Residue replacements in an antibody Fv designed against the BON domain of Deinococcus radiodurans DR_0888

Target sequence: DTSRIAKAVLSAIRGNGELANNPIDVLQSGNSVILRGAVDSDHELRLAEQLARGVQGVSGVDISGLRVAQ

Starting Fv: VH: QVQLQQSGPRLVRPSQTLSLTCAISGDSITNDDYYWSWIRQSPSRGLEWLGRTYYDDDWDDDYAVSVKSRITVNPDTSRNQFTLQLNSVTPEDTALYYCARSNRRQFDFGAPFDYWGQGTLVTVSS VL: QSALTQPASVSGSPGQSITISCTGTSSDRKIMEFISWYQQHPDKAPKVLLYEVSKRPSGVSSRFSGSKSGNTASLTISGLQAEDQADYHCSSVANSRNIVFGGGTKLTVL

The predicted pose of the binder on its target:
Amino acid sequence: DTSRIAKAVLSAIRGNGELANNPIDVLQSGNSVILRGAVDSDHELRLAEQLARGVQGVSGVDISGLRVAQ
Amino acid sequence: QVQLQQSGPRLVRPSQTLSLTCAISGDSITNDDYYWSWIRQSPSRGLEWLGRTYYDDDWDDDYAVSVKSRITVNPDTSRNQFTLQLNSVTPEDTALYYCARSNRRQFDFGAPFDYWGQGTLVTVSS
Amino acid sequence: QSALTQPASVSGSPGQSITISCTGTSSDRKIMEFISWYQQHPDKAPKVLLYEVSKRPSGVSSRFSGSKSGNTASLTISGLQAEDQADYHCSSVANSRNIVFGGGTKLTVL
């Protein structure tokens, strides 16, 4: 299952009230995930990373594709 | 070389279902690098993305809020094509309909539509 | 609120530079991060000119450039030519994964 972890991460992000309205996508690379898109603040950036790391099976999180819009 | 070839009826009566087909050559609909979308164009609303289907270990879809209650985009792996079904149409659904592809992996977020079908003008009237 | 607004029409003379704007809501700047631009000649499907505000696909003339400032993205066409007469559309990604387009701008080359 080459996308199971990414789908779980995306679901966690969409379920979070602070992040749900942001344009964010998640790709899987092995047991790591890559987050892409935009958020409103450094707080939201860190929250997205935290949620991704909290998903069972995630061994790494790459947030370099997330932008803080300003 | 990738080509998208559209087919389907050009006249649909109000309250009926609009159905269009997009056949893919030069690639597979199960190629998980891509989204397969339907987009329409009318003088009053311009270009309007309707929805997409894509393969990611299983079939997923995303639909525009404006049509979400009436739309289905269906893949057909055996014929290497995908269809648009839009239920309960009105004259406001009269538009030029396109299928289009976008890359979900090689570009940053929001990749553009790189290949488009030829367009099908669908008129909804009695 | 995630809508993109474009002027209905713009015009210019051969050799001039012209700019077409694409404006979103002032409270949500995220939509400006992923603006794409398409050129559409009559009876043809749109063709991508730019993506991610200013990136140009292989084969697209360097006369087409893009920028953003605040809540407005801009397409600039330098050295305007007769074949540039077409419709121009901006697009982006809004709210999760929904794709939105501006209303389109008709460019007339006089």
């Amino acid at each position: 299952d080459t996308s199971r972890i990414a789908k779980a991460v995306l679901s966690a992000i969409r379920g979070n009230g602070e992040l749900a309205n942001n344009p964010i996508d998640v790709l899987q690379s092995g047991n790591s995930v890559i987050l892409r898109g935009a958020v409103d603040s450094d707080h939201e950036l860190r929250l997205a990373e935290q949620l991704a790391r909290g998903v069972q099976g995630v061994s790494g999180v790459d947030i370099s594709g997330l932008r803080v819009a300003q | 070389q990738v080509q998208l070839q559209q087919s389907g009826p050009r006249l649909v009566r109000p309250s009926q279902t609009l159905s269009l087909t997009c056949a893919i050559s030069g690639d597979s609909i199960t190629n998980d690098d891509y989204y397969w979308s339907w987009i329409r164009q009318s003088p009053s609303r311009g270009l309007e993305w309707l929805g997409r289907t894509y393969y990611d270990d299983d079939w997923d879809d995303d639909y525009a809020v404006s049509v979400k209650s009436r739309i289905t985009v269906n893949p057909d792996t055996s014929r290497n094509q995908f269809t648009l079904q839009l239920n309960s149409v009105t004259p406001e659904d009269t538009a030029l309909y396109y299928c289009a592809r976008s890359n979900r992996r090689q570009f940053d977020f929001g990749a553009p539509f790189d290949y488009w079908g030829q367009g099908t003008l669908v008129t909804v009237s009695s | 609120q995630s809508a993109l607004t474009q002027p209905a029409s713009v015009s210019g003379s051969p050799g001039q530079s012209i700019t077409i704007s694409c404006t979103g809501t002032s409270s949500d700047r995220k939509i400006m991060e992923f603006i794409s631009w398409y050129q559409q000649h009559p009876d043809k499907a749109p063709k991508v000119l730019l993506y991610e505000v200013s990136k140009r696909p292989s084969g697209v003339s360097s006369r087409f450039s893009g920028s953003k400032s605040g809540n407005t993205a801009s397409l600039t066409i330098s050295g305007l030519q007769a074949e540039d007469q077409a419709d121009y559309h901006c697009s982006s990604v809004a709210n999760s994964r929904n794709i939105v387009f501006g209303g389109g701008t008709k460019l007339t080359v006089l």

Residues are numbered sequentially along each chain; antibody residues are labelled VH or VL, and unlabelled residues belong to the target. Initially, CDR-H3 lay against Pro23–Asp25 and Arg36–Gly37, CDR-H2 met the N-terminus and helical Lys7, and CDR-L1 covered the loops around Asn22, Asp40 and Arg67. All structures, and the effects inferred from them, were computed rather than measured.

1. VH Asp56→His + VL Ser96→Lys replaced an aspartate hydrogen-bonded to Ser3 and Lys7 and a serine grazing Ala20–Pro23. The predicted change in binding was negligible, and the starting design remained the current lead. VH His56 kept only a backbone bond to Lys7, while VL Lys96 gained one to Asn21, possibly balancing the losses.

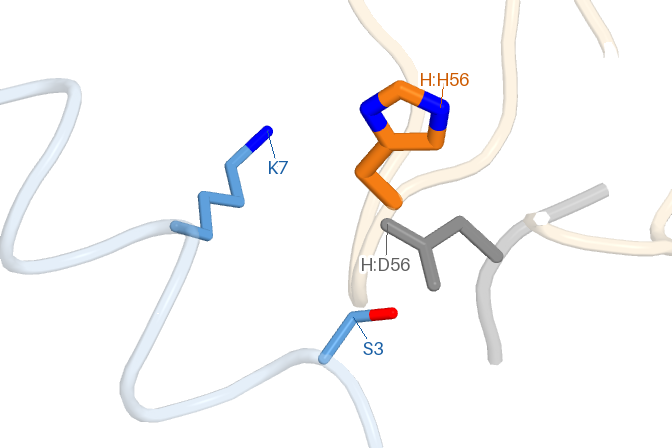
VH Asp56→His beside Ser3 and Lys7, with the old side chain gray, the new one orange and target residues blue. Each close-up shows one of several predicted models, with close polar atoms joined by dashes; the text follows the consensus of the predictions, so the two can differ.

2. VH Arg105→Tyr + VL Phe34→Lys altered an arginine brushing Leu27 and Arg36 and a ring resting against Gly37, Ala38 and Arg67. Swapping these in left a far weaker predicted binder, which was discarded. The complex could not be modelled reliably, so repulsion between the new lysine and Arg67 was only a conjecture.

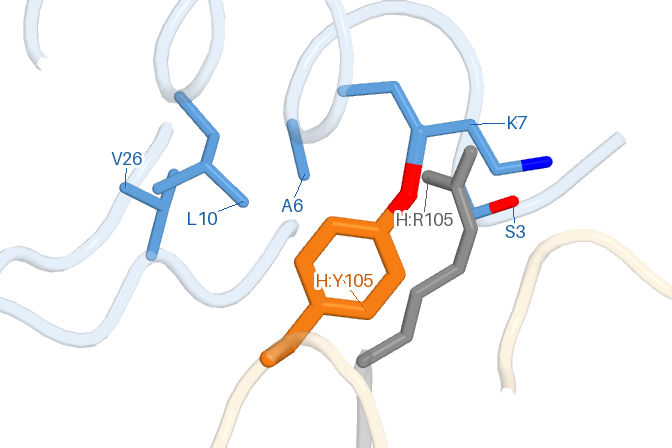
VH Arg105→Tyr with Ser3, Ala6, Lys7, Leu10 and Val26, the old binder overlaid on the new pose.

3. VL Glu52→Trp + VL Asn95→Ser replaced a salt-bridge partner of Arg67 and a marginal neighbour of Asn21. The computed verdict was essentially unchanged binding, and neither was kept. VL Trp52 made no stable contact, whereas VL Ser95 hydrogen-bonded to the Asn21 backbone. The salt bridge was apparently dispensable or compensated.

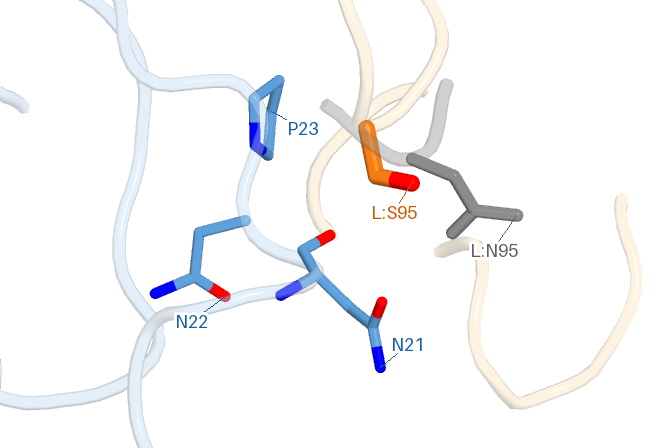
VL Asn95→Ser beside Asn21, Asn22 and Pro23.

4. VH Phe109→Arg + VL Arg29→Tyr changed a CDR-H3 ring seated on Pro23–Asp25, Arg36 and Gly37, and an arginine skimming Ala69 and Gln70. Introduced into the current lead, the pair severely impaired predicted binding and was dropped. No dependable pose emerged, although placing a charge in a closely packed position may have been costly.

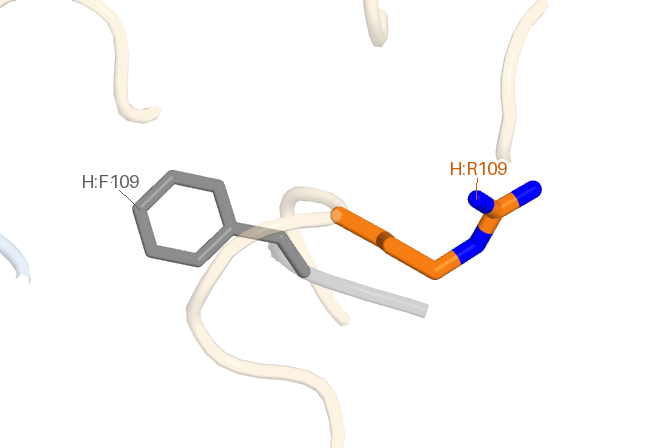
VH Phe109→Arg, the old binder overlaid on the new pose, with no target residue near enough to draw.

5. VH Arg105→Leu + VH Gln106→Leu concerned adjacent CDR-H3 residues, the first lightly touching Leu27 and Arg36, the second lacking a steady partner. This pair hurt predicted binding and was set aside. Both leucines bonded to Arg36 through their backbones, but CDR-H2 lost contacts with Asp1–Ser3, suggesting a cost elsewhere in the interface.

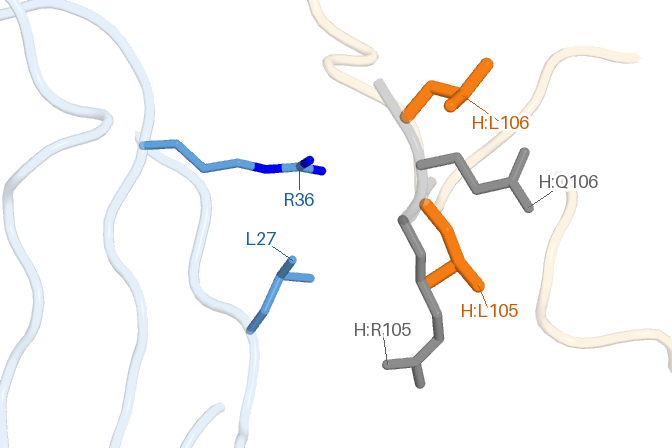
VH Arg105→Leu + VH Gln106→Leu beside Leu27 and Arg36.

6. VH Asp57→Lys + VL Arg97→Gln replaced an aspartate hydrogen-bonded to Thr2 and Ser3 near Asp1, and an arginine salt-bridged to Asp25 near Arg14. With these, modelled binding came out far weaker than for the current lead, which stood. VH Lys57 paired with Asp1 and VL Gln97 hydrogen-bonded to Asp25. Relieving like-charge contacts probably could not repay the lost Asp25 bridge and CDR-H2 hydrogen bonds.

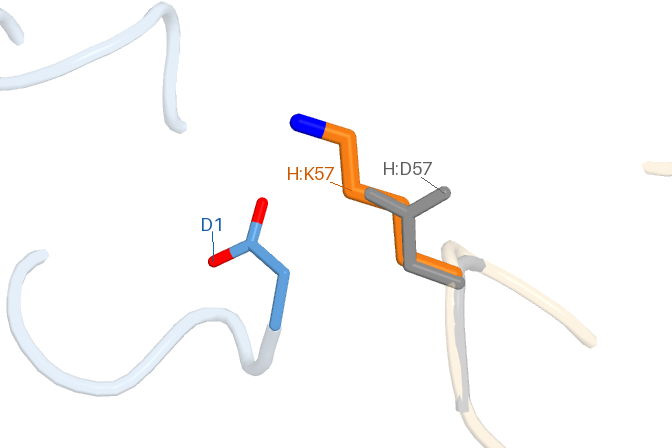
VH Asp57→Lys beside Asp1, the old binder overlaid on the new pose.

7. VH Asp108→Val + VL Phe34→Leu exchanged an aspartate salt-bridged to Arg67 and the ring against Gly37, Ala38 and Arg67. The predicted change in binding was a large increase, and this design became the current lead. VH Val108 rested on Arg36, VL Leu34 met Pro23, Gly37 and Ala38, and VH Phe109 gained a backbone bond to Asp25. Compact nonpolar side chains plausibly fitted this surface more closely, though their contributions were not separated.

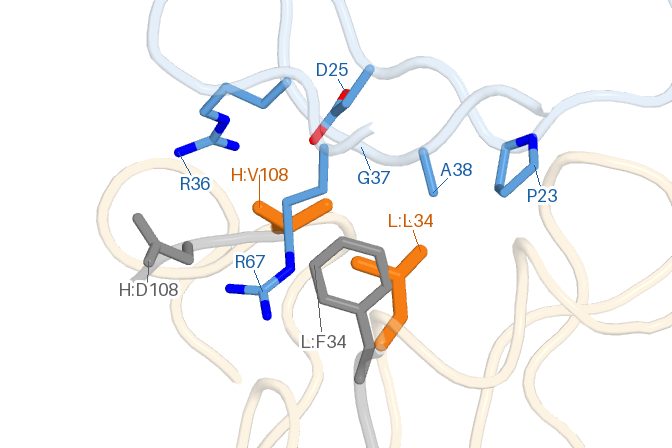
VH Asp108→Val + VL Phe34→Leu among Pro23, Asp25, Arg36, Gly37, Ala38 and Arg67.

8. VH Asp60→Glu + VH Phe109→Leu altered a salt-bridge partner of Lys7 and the ring covering Pro23–Asp25. Swapping these in gave a slightly stronger predicted binder, and both were carried forward. Each new residue preserved its predecessor's contacts, while VL Ser96 gained a backbone bond to Asn21. A subtle adjustment of fit may have accounted for the gain.

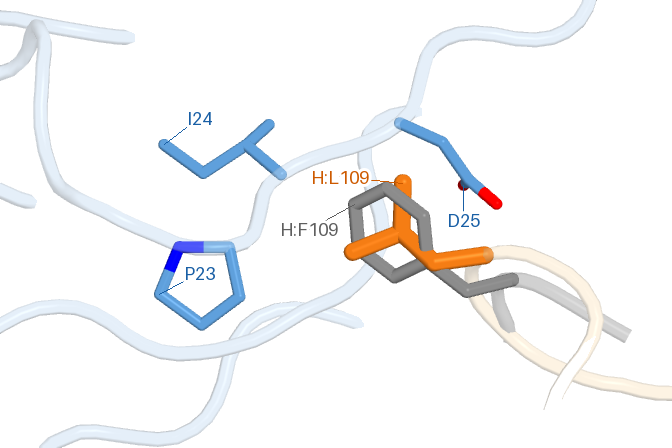
VH Phe109→Leu against Pro23, Ile24 and Asp25.

9. VH Val108→Ser + VH Leu109→Phe changed the residues lying on Arg36 and Pro23–Asp25, respectively. The computed verdict was reduced binding, and neither was kept. VH Ser108 touched Asp25 and Arg36, while VH Phe109 retained the packing but lacked the backbone bond to Asp25. Losing that bond and valine's nonpolar surface may both have mattered.

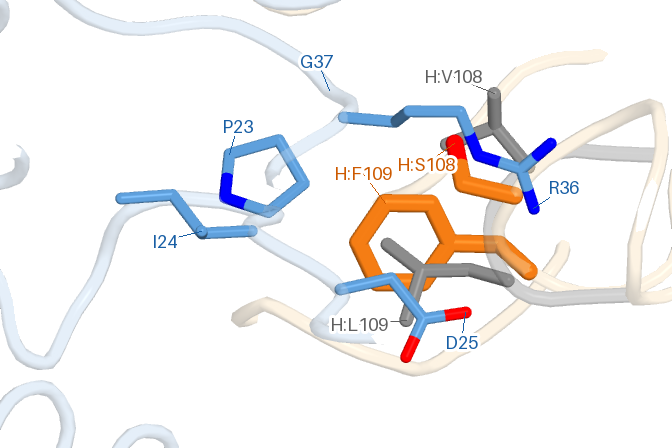
VH Val108→Ser + VH Leu109→Phe beside Pro23–Asp25, Arg36 and Gly37.

10. VL Asn95→His + VL Ser96→His replaced CDR-L3 residues that respectively grazed Asn21 and shared a backbone hydrogen bond with it. Placed in the current lead, they impaired predicted binding and were dropped. VL His95 bonded to Asn21, but VL His96 scarcely reached it and VL Lys30 lost its bond to Asn22. Adjacent rings perhaps fitted this target loop poorly.

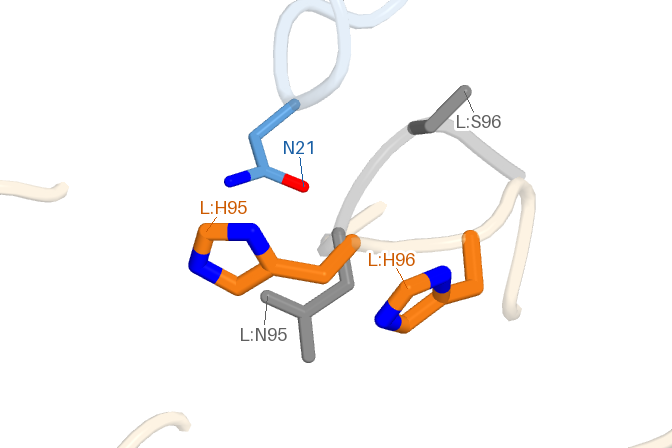
VL Asn95→His + VL Ser96→His beside Asn21, the old binder overlaid on the new pose.

11. VH Asn103→Asp + VL Ile31→Arg concerned residues without persistent target contacts. This pair made little difference to predicted binding and was not retained. Neither new side chain engaged the target, which probably explained why the added charges were tolerated.

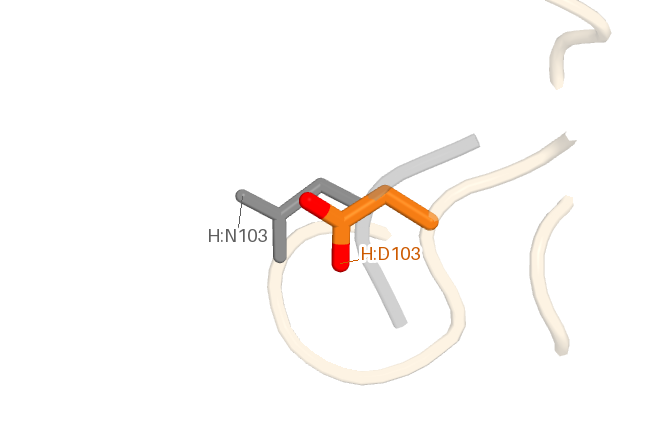
VH Asn103→Asp, with no target residue near enough to draw.

12. VH Tyr34→Leu + VH Asp58→Glu changed a tyrosine with no stable target partner and an aspartate just reaching Lys7. With these, modelled binding came out about equal to that of the current lead, which stood. VH Leu34 remained unengaged, while the longer VH Glu58 formed a salt bridge with Lys7. Loss of the bond between VL Lys30 and Asn22 accompanied this, but the contacts did not clearly explain the result.

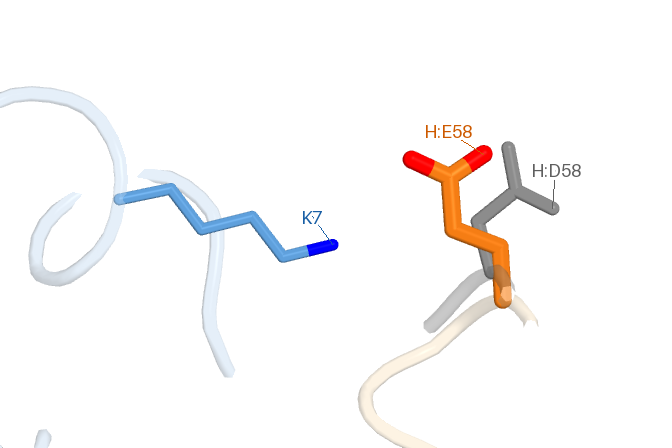
VH Asp58→Glu beside Lys7.

13. VH Val108→Trp + VL Val93→Met replaced valines resting on Arg36 and Pro23, respectively. The predicted change in binding was a decrease, and both were discarded. The larger side chains made only glancing contacts, and the backbone bonds from VH Arg105 to Arg36 and VH Leu109 to Asp25 disappeared. Added bulk likely hindered close approach.

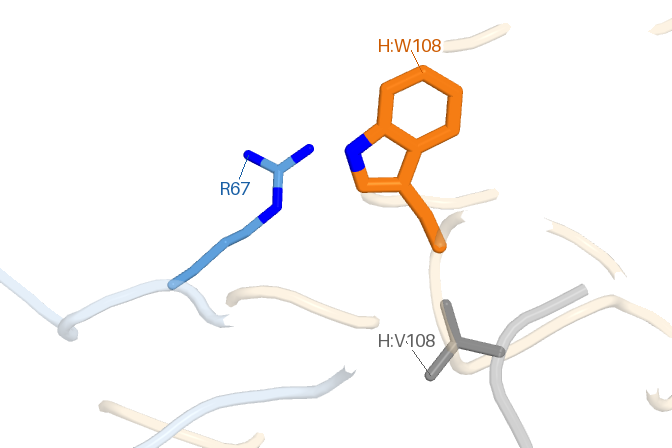
VH Val108→Trp beside Arg67, the old binder overlaid on the new pose.

14. VH Arg104→Tyr + VH Leu109→Phe altered an arginine whose backbone bonded to Arg36 and the leucine on Pro23–Asp25. Swapping these in left a weaker predicted binder, which was not kept. Local contacts survived and VH Tyr104 also reached Leu27, but VH Asp56 lost bonds to Ser3 and Lys7. Accommodating the rings may have disturbed CDR-H2.

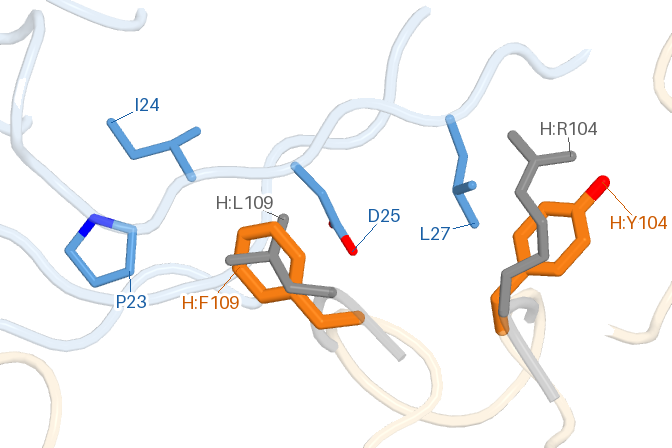
VH Arg104→Tyr + VH Leu109→Phe beside Pro23–Asp25 and Leu27.

15. VH Asp58→Glu + VL Val93→Pro replaced the aspartate brushing Lys7 and the valine against Pro23. The computed verdict was improved binding, and this design became the current lead. VH Glu58 formed a salt bridge with Lys7, as did VH Asp62 with Arg14; VL Pro93 only grazed Pro23, which VL Ile31 now contacted. Because the glutamate brought no net gain in trial 12, the proline may have contributed by reshaping CDR-L3, although it was never tested alone.

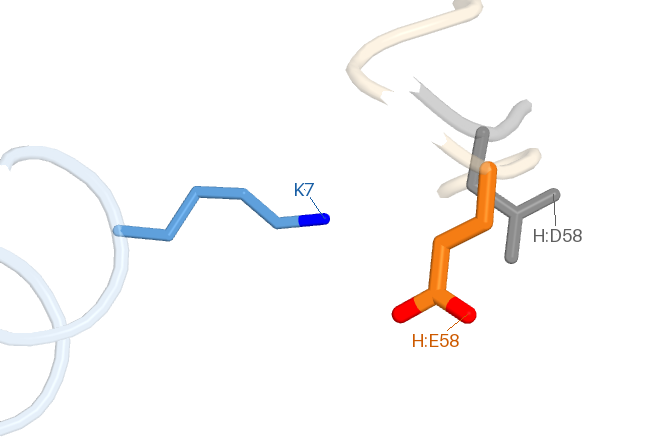
VH Asp58→Glu beside Lys7.

16. VH Asp57→Thr + VH Leu109→Tyr changed a hydrogen-bond partner of Ser3 and the leucine on Pro23–Asp25. Introduced into the current lead, the pair impaired predicted binding and was dropped. VH Thr57 bonded to Asp1 and Ser3, and VH Tyr109 lay against Pro23, Asp25 and Arg36. However, the backbone bond to Asp25 was lost, as were those from VH Arg105 and VH Phe107 to Arg36, suggesting a displaced CDR-H3.

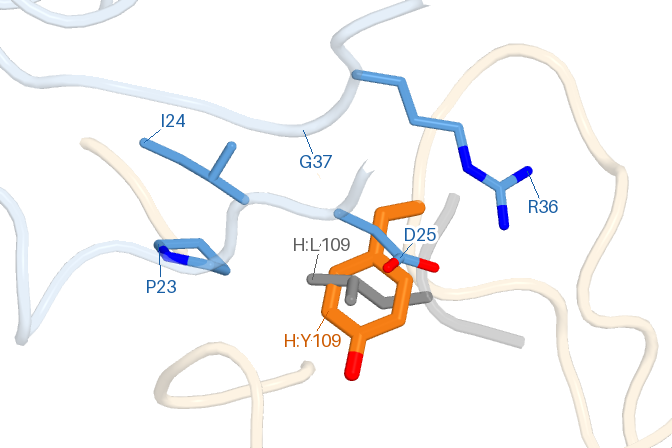
VH Leu109→Tyr with Pro23–Asp25, Arg36 and Gly37, the old binder overlaid on the new pose.

17. VH Glu60→Tyr + VH Leu109→Lys concerned a salt-bridge partner of Lys7 and the same leucine on Pro23–Asp25. This pair greatly hurt predicted binding and was discarded. VH Tyr60 touched Ser3 instead of Lys7, while VH Lys109 lay against Gly65 and the like-charged Arg67. Losing both charge pairing and nonpolar packing probably destabilized the earlier pose.

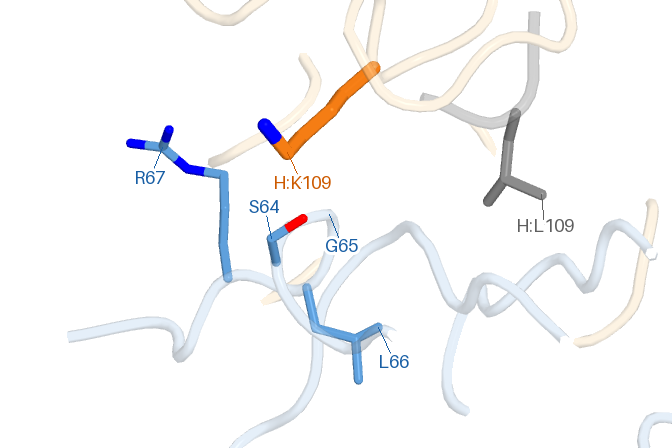
VH Leu109→Lys beside Ser64–Arg67, the old binder overlaid on the new pose.

The best design came from trial 15 and was predicted to bind far better than the starting Fv, with a confidently modelled interface. It carried VH Asp58→Glu + VH Asp60→Glu + VH Asp108→Val + VH Phe109→Leu + VL Phe34→Leu + VL Val93→Pro.

Final Fv: VH: QVQLQQSGPRLVRPSQTLSLTCAISGDSITNDDYYWSWIRQSPSRGLEWLGRTYYDDEWEDDYAVSVKSRITVNPDTSRNQFTLQLNSVTPEDTALYYCARSNRRQFVLGAPFDYWGQGTLVTVSS VL: QSALTQPASVSGSPGQSITISCTGTSSDRKIMELISWYQQHPDKAPKVLLYEVSKRPSGVSSRFSGSKSGNTASLTISGLQAEDQADYHCSSPANSRNIVFGGGTKLTVL

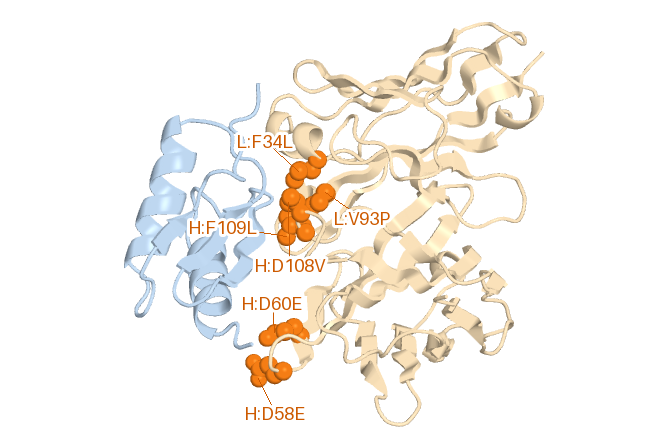
The final complex, with the target pale blue, the binder pale orange and side chains differing from the start as orange spheres.

Because replacements were paired, preferences at single positions remained inferences. At the centre, the predictions favored compact nonpolar side chains: VH Leu109 on Pro23–Asp25, VH Val108 on Arg36 and VL Leu34 on Pro23, with VL Pro93 nearby. These accompanied CDR-H3 backbone bonds to Asp25 and Arg36. Around them, the favored design was polar, with VH Asp56 and VH Asp57 hydrogen-bonding to Ser3, VH Glu58 and VH Glu60 pairing with Lys7, VH Asp62 with Arg14, and VL Lys30 with Asp40.

The predictions disfavored designs with positive charge at VH 109, VH 57 or VL 34, serine or tryptophan at VH 108, or an aromatic ring in place of VH Leu109. Paired leucines at VH 105–106 and paired histidines at VL 95–96 also fared poorly. Overall, they favored a close-fitting aliphatic centre that preserved backbone hydrogen bonds, flanked by acidic residues facing the target's basic helix.